Scientist: Which surface does this 64-residue minibinder cover on its target, a Lactococcus HTH LytTR-type domain-containing protein?
Target: MEINIMINEKQEERVDIVIHKMTPEIQKIISQLQKFDYKLVGMLQEKRYPIVLDEIISIYASNKKVYCLIENGREFFVGQTIKNLSEDLPNNFVQISNGEIINGEKISHFELTYGGKIKIWFKGGRFSISSRSYYKVIKEYLGL
Starting binder: QEINYLSFRLFKEIFLTAFENAKTPEGKLAAAENAKETAKEAKNPQERRKLLDLYEELMKALGQ

Folding the sequences together gives this model.
């Protein structure tokens, strides 16, 4: 693969990737580049905060609003829908109910519960419960 | 191999653009099959299903 670098103050910043097809190796490169550019913005007490995706535990709907919980326990209001977020977030985020998306990298352990639900524990002691309609897909995600 | 790096929206943009820009039916087919290959490698079943749906949509557009 040829790498070409140009330094030009008069040109907008860009990265051009010219490939024959998408491969796992190229996906990894793009993912690393996107970590520097992608930002989810949350609101807390009328202030806007950039949210680092690696800090997210869960994103959930409550009272017709969507919130984002991060590792330090803070919760932010986010102005996006669960549907749009499920399509915009990296695939380590998995939807566990119509109203909740979790960060699969933050799972500590899980247990199958009565009624076809999965209780998912995060590092730090919090948990979420998958809905019955998501049971099969979450079992597969967890390798069960 | 595990592929947990990109969102579905980004994959959709990439494969749709490759499909639309292809000048030949063979090029369009290759873009659709690359979406299917990507789906087979996805560890997240929700993304895999979305990518397979995209593959089927592209094959329909191709006349298959």
């Amino acid at each position: 693969m040829e790498i070409n670098i140009m330094i030009n103050e008069k040109q907008e910043e860009r990265v051009d990737i010219v490939i024959h097809k998408m491969t796992p190796e190229i996906q990894k490169i793009i993912s690393q580049l996107q970590k520097f550019d992608y930002k989810l913005v949350g609101m807390l007490q009328e202030k806007r905060y950039p949210i680092v995706l690696d800090e997210i535990i869960s994103i959930y709907a409550s009272n017709k609003k969507v919130y984002c919980l991060i590792e330090n326990g803070r919760e932010f209001f986010v102005g996006q829908t669960i549907k749009n977020l499920s399509e915009d977030l990296p695939n380590n985020f998995v939807q566990i109910s119509n109203g909740e998306i979790i960060n699969g990298e933050k799972i500590s352990h899980f247990e199958l519960t009565y009624g076809g639900k999965i209780k998912i524990w995060f590092k730090g002691g919090r948990f979420s419960i998958s809905s019955r309609s998501y049971y099969k897909v979450i079992k597969e995600y967890l390798g069960l | 191999q595990e592929i947990n790096y990109l969102s579905f929206r980004l994959f959709k943009e990439i494969f749709l653009t490759a499909f639309e820009n292809a000048k030949t039916p063979e090029g369009k087919l290759a873009a659709a099959e690359n979406a299917k290959e990507t789906a087979k490698e996805a560890k997240n079943p929700q993304e895999r299903r979305k990518l397979l749906d995209l593959y089927e949509e592209l094959m329909k557009a191709l006349g298959q």

Colleague: It spans the target's loop at Lys21 and Met22, the following helix, the stretch from Glu87 to Gln95, and the helix bearing Glu140. All structures and binding verdicts here come from computation, with nothing measured.

Scientist: Say we engineer p.Phe8Gln into the binder, where Phe8 in helix 1 grazes target Glu87. Predicted gain, loss, or no real change?

Colleague: Loss, with no reliable pose. So faint a contact doesn't explain it; the ring may support the binder's own shape.

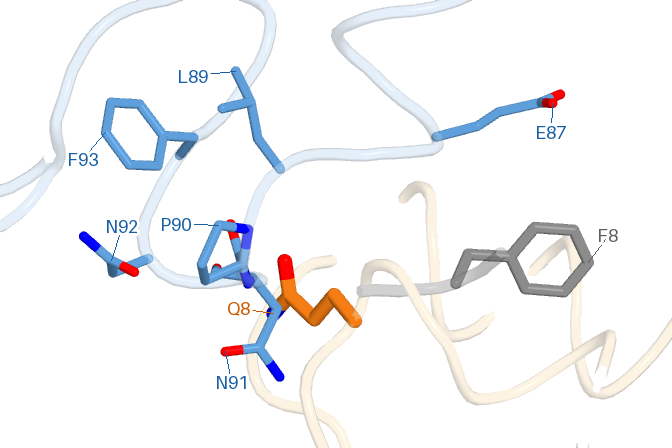
p.Phe8Gln near target Glu87 and Asn91, with the old side chain gray, the new one orange and target residues blue. In every panel, a dashed line is a polar contact in that particular model; the text follows the consensus of the predictions, so the two can differ.

Scientist: Binder loop residue Asn44 hydrogen-bonds to the backbone of target Asn91 and Phe93 and touches Tyr141. What consequence does p.Asn44Trp have?

Colleague: Predicted binding becomes weaker, and the pose is uncertain. A bulky indole probably cannot reproduce the small amide's bonds.

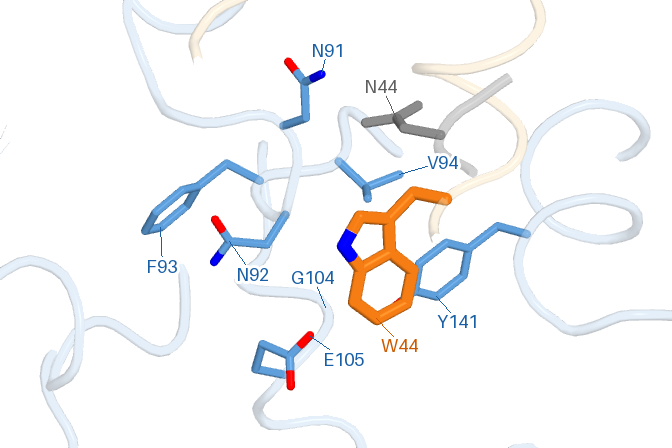
p.Asn44Trp beside target Asn91, Phe93 and Tyr141.

Scientist: I only have budget for improvements. Arg48 in helix 3 forms a salt bridge with target Glu140. Does p.Arg48Tyr qualify?

Colleague: It doesn't; predicted binding goes down, without a dependable pose. Losing the positive charge opposite Glu140 is the likely cause.

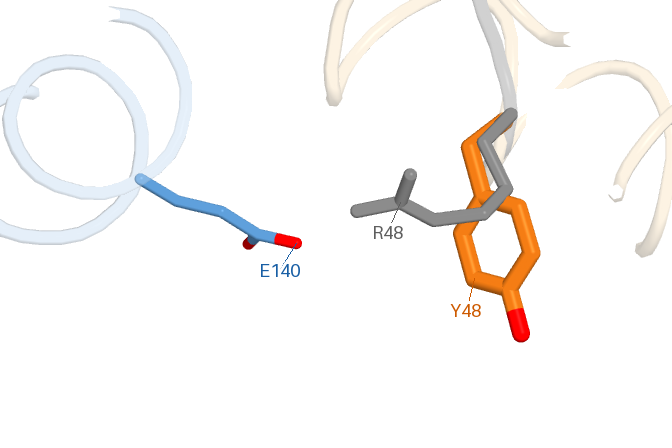
p.Arg48Tyr with target Glu140.

Scientist: Asn4, in the binder's opening loop, has a backbone hydrogen bond to target Asn91. Tell me plainly whether p.Asn4Gly helps or harms.

Colleague: It helps in the prediction and becomes the running best. Gly4 only brushes target Gln27, Lys28 and Ser31. Binder Asn34 gains contact with target Lys21, while binder Glu47 loses its hydrogen bond to Asn91. Glycine's flexibility may let the loop settle better.

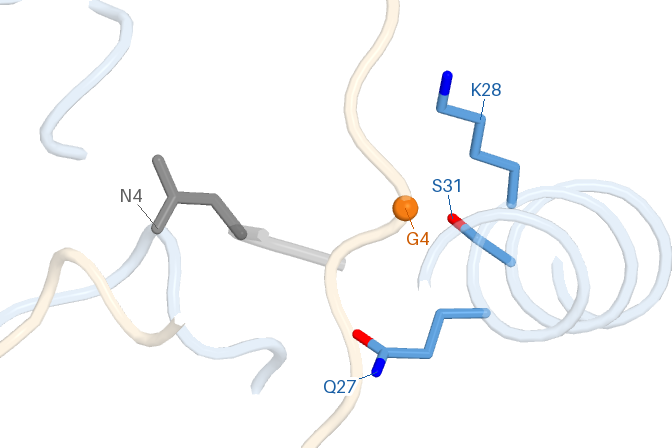
p.Asn4Gly near target Gln27, Lys28 and Ser31.

Scientist: Leu6, in that loop, rests against target Gln27, Ile30 and Ser31 and bonds to Asn91 backbone to backbone. True or false: relative to the running best, p.Leu6Gly would favor binding.

Colleague: False; it is predicted to disfavor binding strongly, leaving no credible pose. Leucine's nonpolar bulk probably anchors the loop against the target helix.

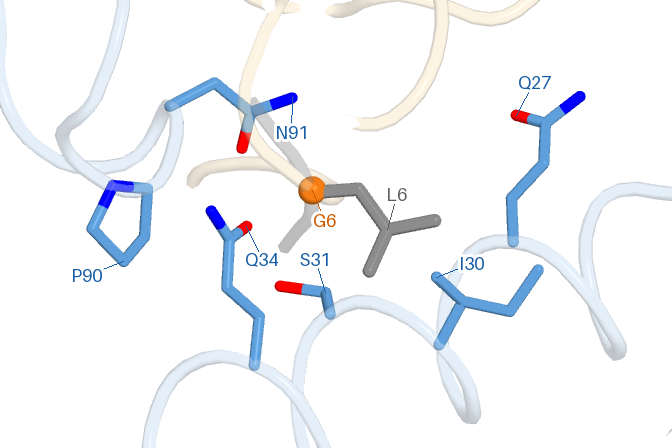
p.Leu6Gly with target Gln27, Ile30, Ser31 and Asn91.

Scientist: Neighboring Ser7 lies against target Asp88 and Leu89. With p.Ser7Ala, gain, loss, or no real change?

Colleague: A large predicted loss, with the placement unresolved. Alanine lacks only the hydroxyl, so that group seems important, though these contacts don't show why.

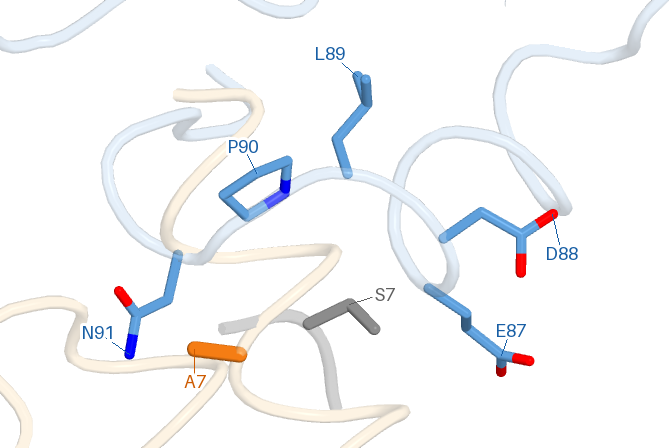
p.Ser7Ala beside target Asp88 and Leu89.

Scientist: Back to Leu6, against target Gln27, Ile30 and Ser31. What does p.Leu6Ala do?

Colleague: Modelled binding becomes much weaker, with no trustworthy pose. Since glycine and alanine fare alike, missing bulk is a likelier cause than extra flexibility.

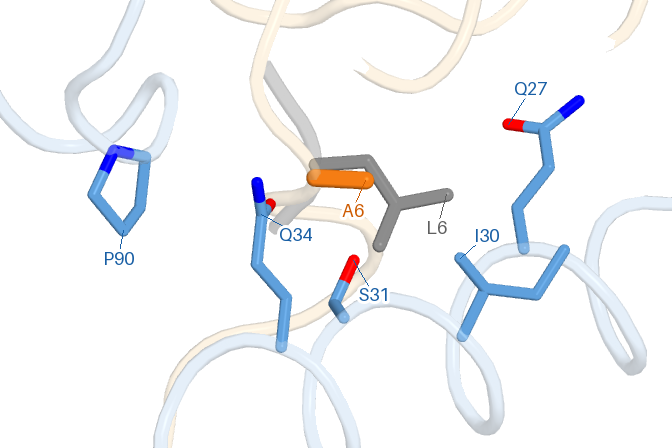
p.Leu6Ala facing target Gln27, Ile30 and Ser31.

Scientist: Binder Asn34 in helix 2 touches target Lys21 and Met22 and hydrogen-bonds to the Met22 backbone. Does p.Asn34Val earn a place in my budget?

Colleague: No; predicted binding falls sharply, and no convincing pose emerges. Valine's side chain cannot hydrogen-bond, which probably loosens the hold on this target loop.

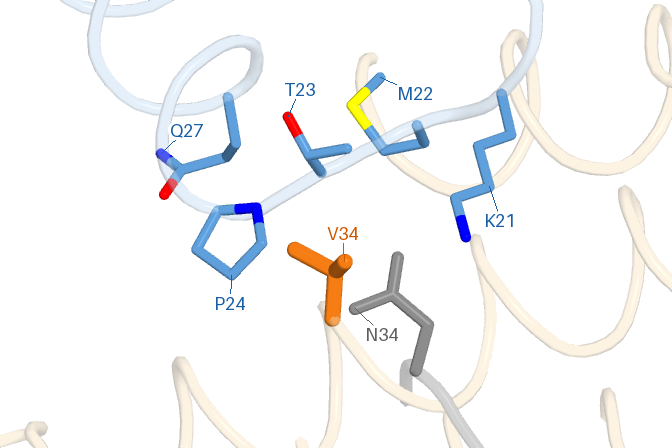
p.Asn34Val beside target Lys21 and Met22.

Scientist: Lys50 in helix 3 only just reaches target Ser86 and Glu87. Does p.Lys50Arg help or harm?

Colleague: It is predicted to help, and we keep it. Arg50 contacts both and hydrogen-bonds to Ser86, including its backbone. Binder Phe8 also settles against Glu87, and binder Gln46 against target Val137. Arginine's longer reach and extra donors plausibly account for the gain.

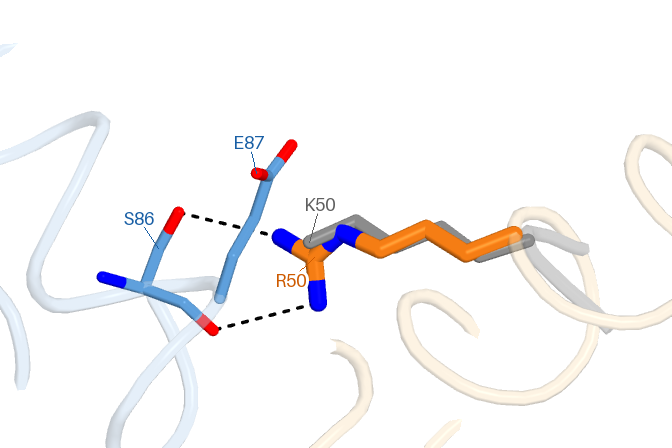
p.Lys50Arg with target Ser86 and Glu87.

Scientist: Binder loop residue Tyr5 contacts target Asn91, Asn92 and Glu105, hydrogen-bonding to the last. True or false: p.Tyr5Glu would favor binding.

Colleague: False; the model strongly disfavors it and cannot place it confidently. It removes a broad ring and puts negative charge near Glu105, and either could hurt.

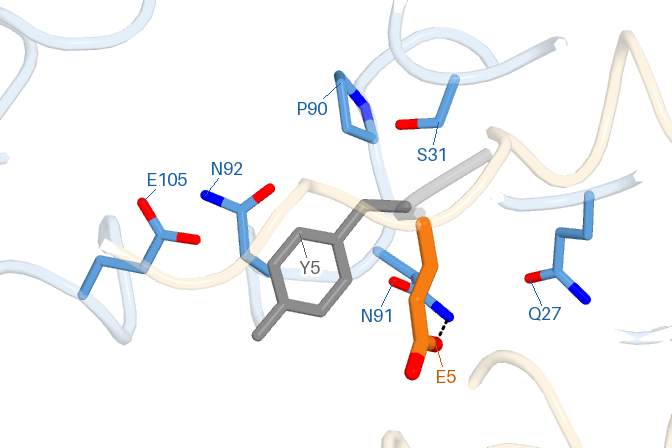
p.Tyr5Glu near target Asn91, Asn92 and Glu105.

Scientist: Glu47 in helix 3 leans on target Asn91. Say we make p.Glu47Asp. Gain, loss, or neither?

Colleague: A predicted loss. Asp47 still touches Asn91, so the contacts offer no explanation. Aspartate's poorer fit in helices may contribute.

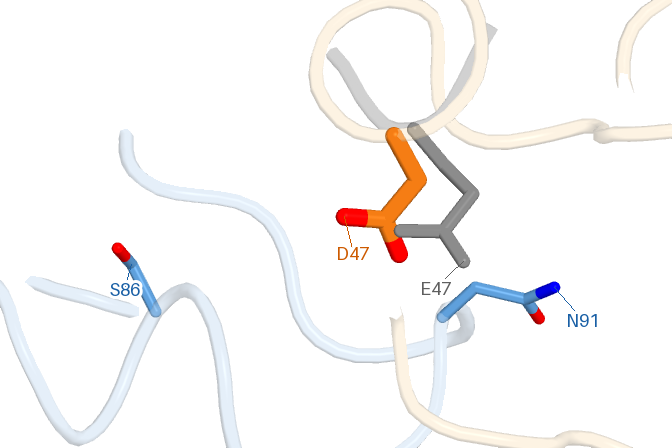
p.Glu47Asp near target Ser86 and Asn91.

Scientist: Arg9 in helix 1 makes salt bridges with target Glu87 and Asp88, plus a backbone bond with Glu87. What follows from p.Arg9His?

Colleague: Computed binding becomes far weaker. His9 keeps the backbone bond and touches Asp88, but both salt bridges vanish. Shorter and mostly neutral, histidine seems ill suited to this acidic pair.

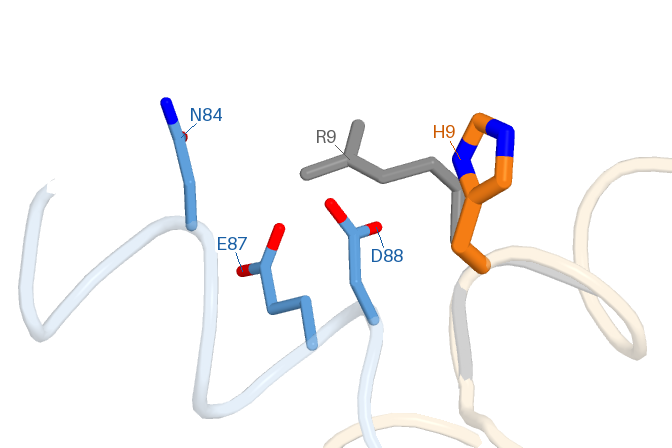
p.Arg9His facing target Glu87 and Asp88.

Scientist: Binder Gly4 skims target Gln27, Lys28 and Ser31. Does p.Gly4Tyr qualify as an improvement?

Colleague: It doesn't; expected binding goes down, even though Tyr4 lies against target Pro24, Gln27 and Lys28. Glycine beats both asparagine and tyrosine, suggesting that loop freedom matters more here than added contact.

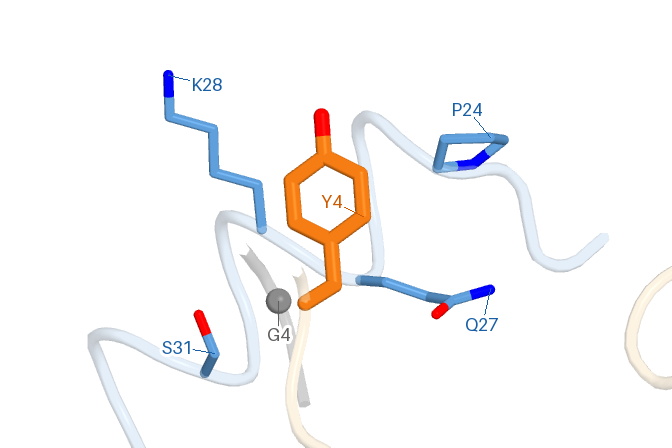
p.Gly4Tyr with target Pro24, Gln27 and Lys28.

Scientist: Phe11 in helix 1 sits against target Gln27. Plainly, does p.Phe11Gln help or harm?

Colleague: It helps, by prediction, and joins the running best. Gln11 hydrogen-bonds to target Asn91. The binder's loop gains backbone hydrogen bonds, from Tyr5 and Ser7 to target Gln34 and from Leu6 to Asn91. Tyr5 loses its bond to Glu105, and binder Phe8 and Phe15 lose side contacts with target Glu87 and Met22, respectively. An amide apparently suits these polar surroundings better.

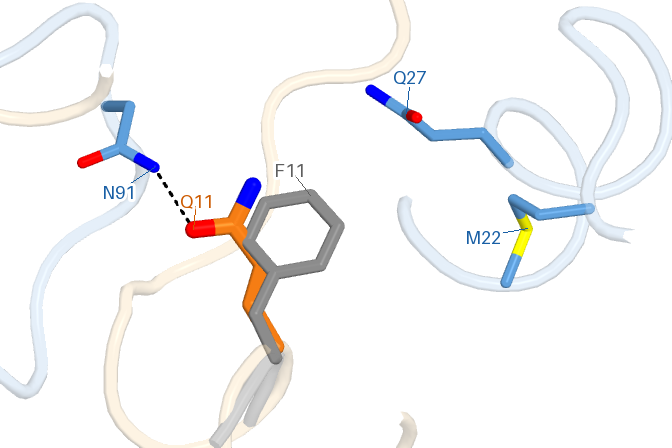
p.Phe11Gln among target Met22, Gln27 and Asn91.

Scientist: Besides that bond to target Gln34, Tyr5 now covers target Pro90, Asn91 and Asn92. True or false: p.Tyr5His would favor binding.

Colleague: False; predicted binding weakens. Yet His5 keeps those contacts and adds a backbone bond to target Ser31, while binder Leu10 and Asn44 gain contact with target Ile30 and Tyr141, respectively. Nothing there explains the drop, though tyrosine's larger ring may cover the patch better.

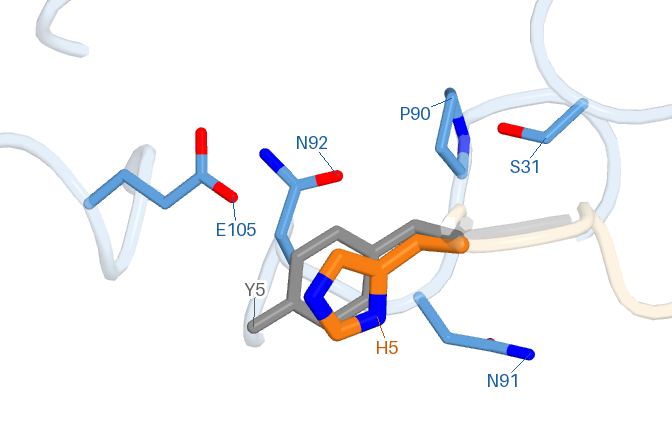
p.Tyr5His near target Ser31, Pro90, Asn91 and Asn92.

Scientist: Thr38 in helix 2 has only a glancing contact with target Gln27. With p.Thr38Val, gain, loss, or no real change?

Colleague: A predicted gain, so it is carried forward. Val38 nestles against target Met22, and binder Phe15 and Asn34 regain contact there, Asn34 with its hydrogen bond, though Leu6 leaves Gln27. Trading a hydroxyl for a methyl probably gives methionine a better nonpolar seat.

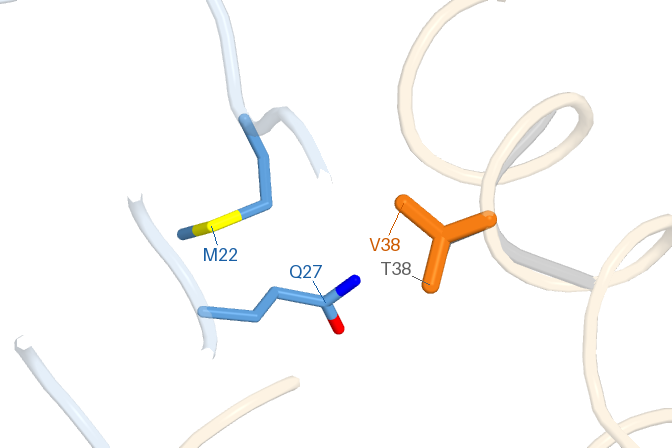
p.Thr38Val with target Met22 and Gln27.

Scientist: Gln46 in helix 3 touches target Gln95 and hydrogen-bonds to its backbone. What consequence does p.Gln46His have?

Colleague: Predicted binding becomes much weaker. His46 instead meets target Val94 and Tyr141. The binder's opening loop gains contacts with Gln27 and Glu105, but binder Tyr5, Phe8 and Asn44 lose hydrogen bonds to target Gln34, Glu87 and Asn91, respectively. Losing the Gln95 bond may shift the whole binder.

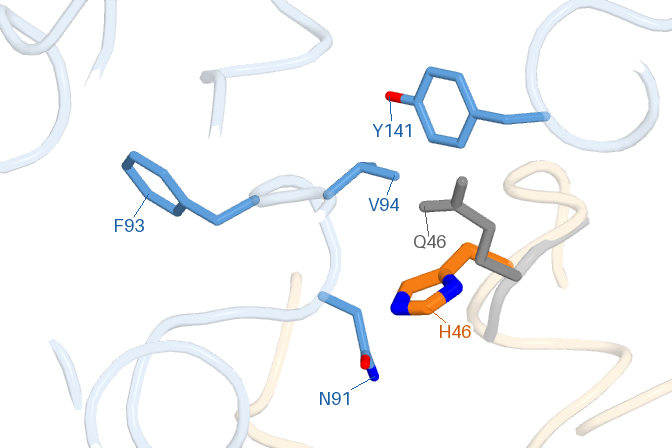
p.Gln46His near target Phe93, Val94 and Tyr141.

Scientist: Ser7 now bonds to target Gln34 through both backbone and side chain, while touching Asp88 and Leu89. Is p.Ser7Tyr worth my budget?

Colleague: No; modelled binding drops steeply, with no well-defined pose. Tyrosine is probably too big. Together with the alanine variant, this suggests a need for both small size and a hydroxyl.

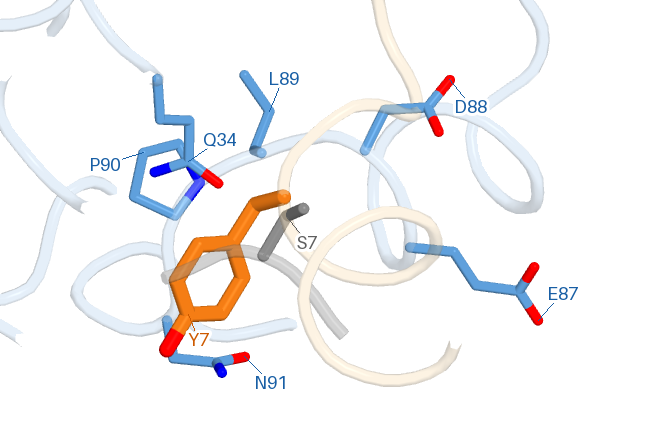
p.Ser7Tyr among target Gln34, Asp88 and Leu89.

Scientist: Which design is best overall?

Colleague: The one carrying p.Asn4Gly + p.Phe11Gln + p.Thr38Val + p.Lys50Arg. It is predicted to bind far better than the start, with a confidently modelled interface.
Final binder: QEIGYLSFRLQKEIFLTAFENAKTPEGKLAAAENAKEVAKEAKNPQERRRLLDLYEELMKALGQ

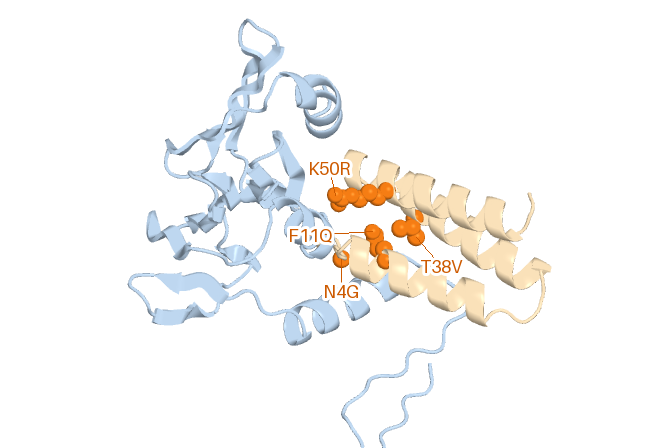
The final complex, with the target pale blue, the binder pale orange and side chains that differ from the start as orange spheres.

Scientist: So what does this target want from a binder?

Colleague: In the binder's opening loop, the predictions favor flexible Gly4, aromatic Tyr5 over target Pro90 to Asn92, bulky nonpolar Leu6 against Ile30, and small Ser7 bonding to target Gln34. They favor arginine at binder positions 9, 48 and 50, facing target Glu87 and Asp88, Glu140, and Ser86, respectively. Binder amides Asn34, Asn44 and Gln46 hold the target's backbone, and Gln11 reaches Asn91. Target Met22 suits nonpolar partners such as binder Val38 and Phe15.

The predictions also favor keeping binder Phe8 and Glu47, for less clear reasons. They argue against shrinking Leu6, putting rings at positions 4 or 7, making position 5 acidic, or giving up the salt bridges and the amides that bond to target backbone.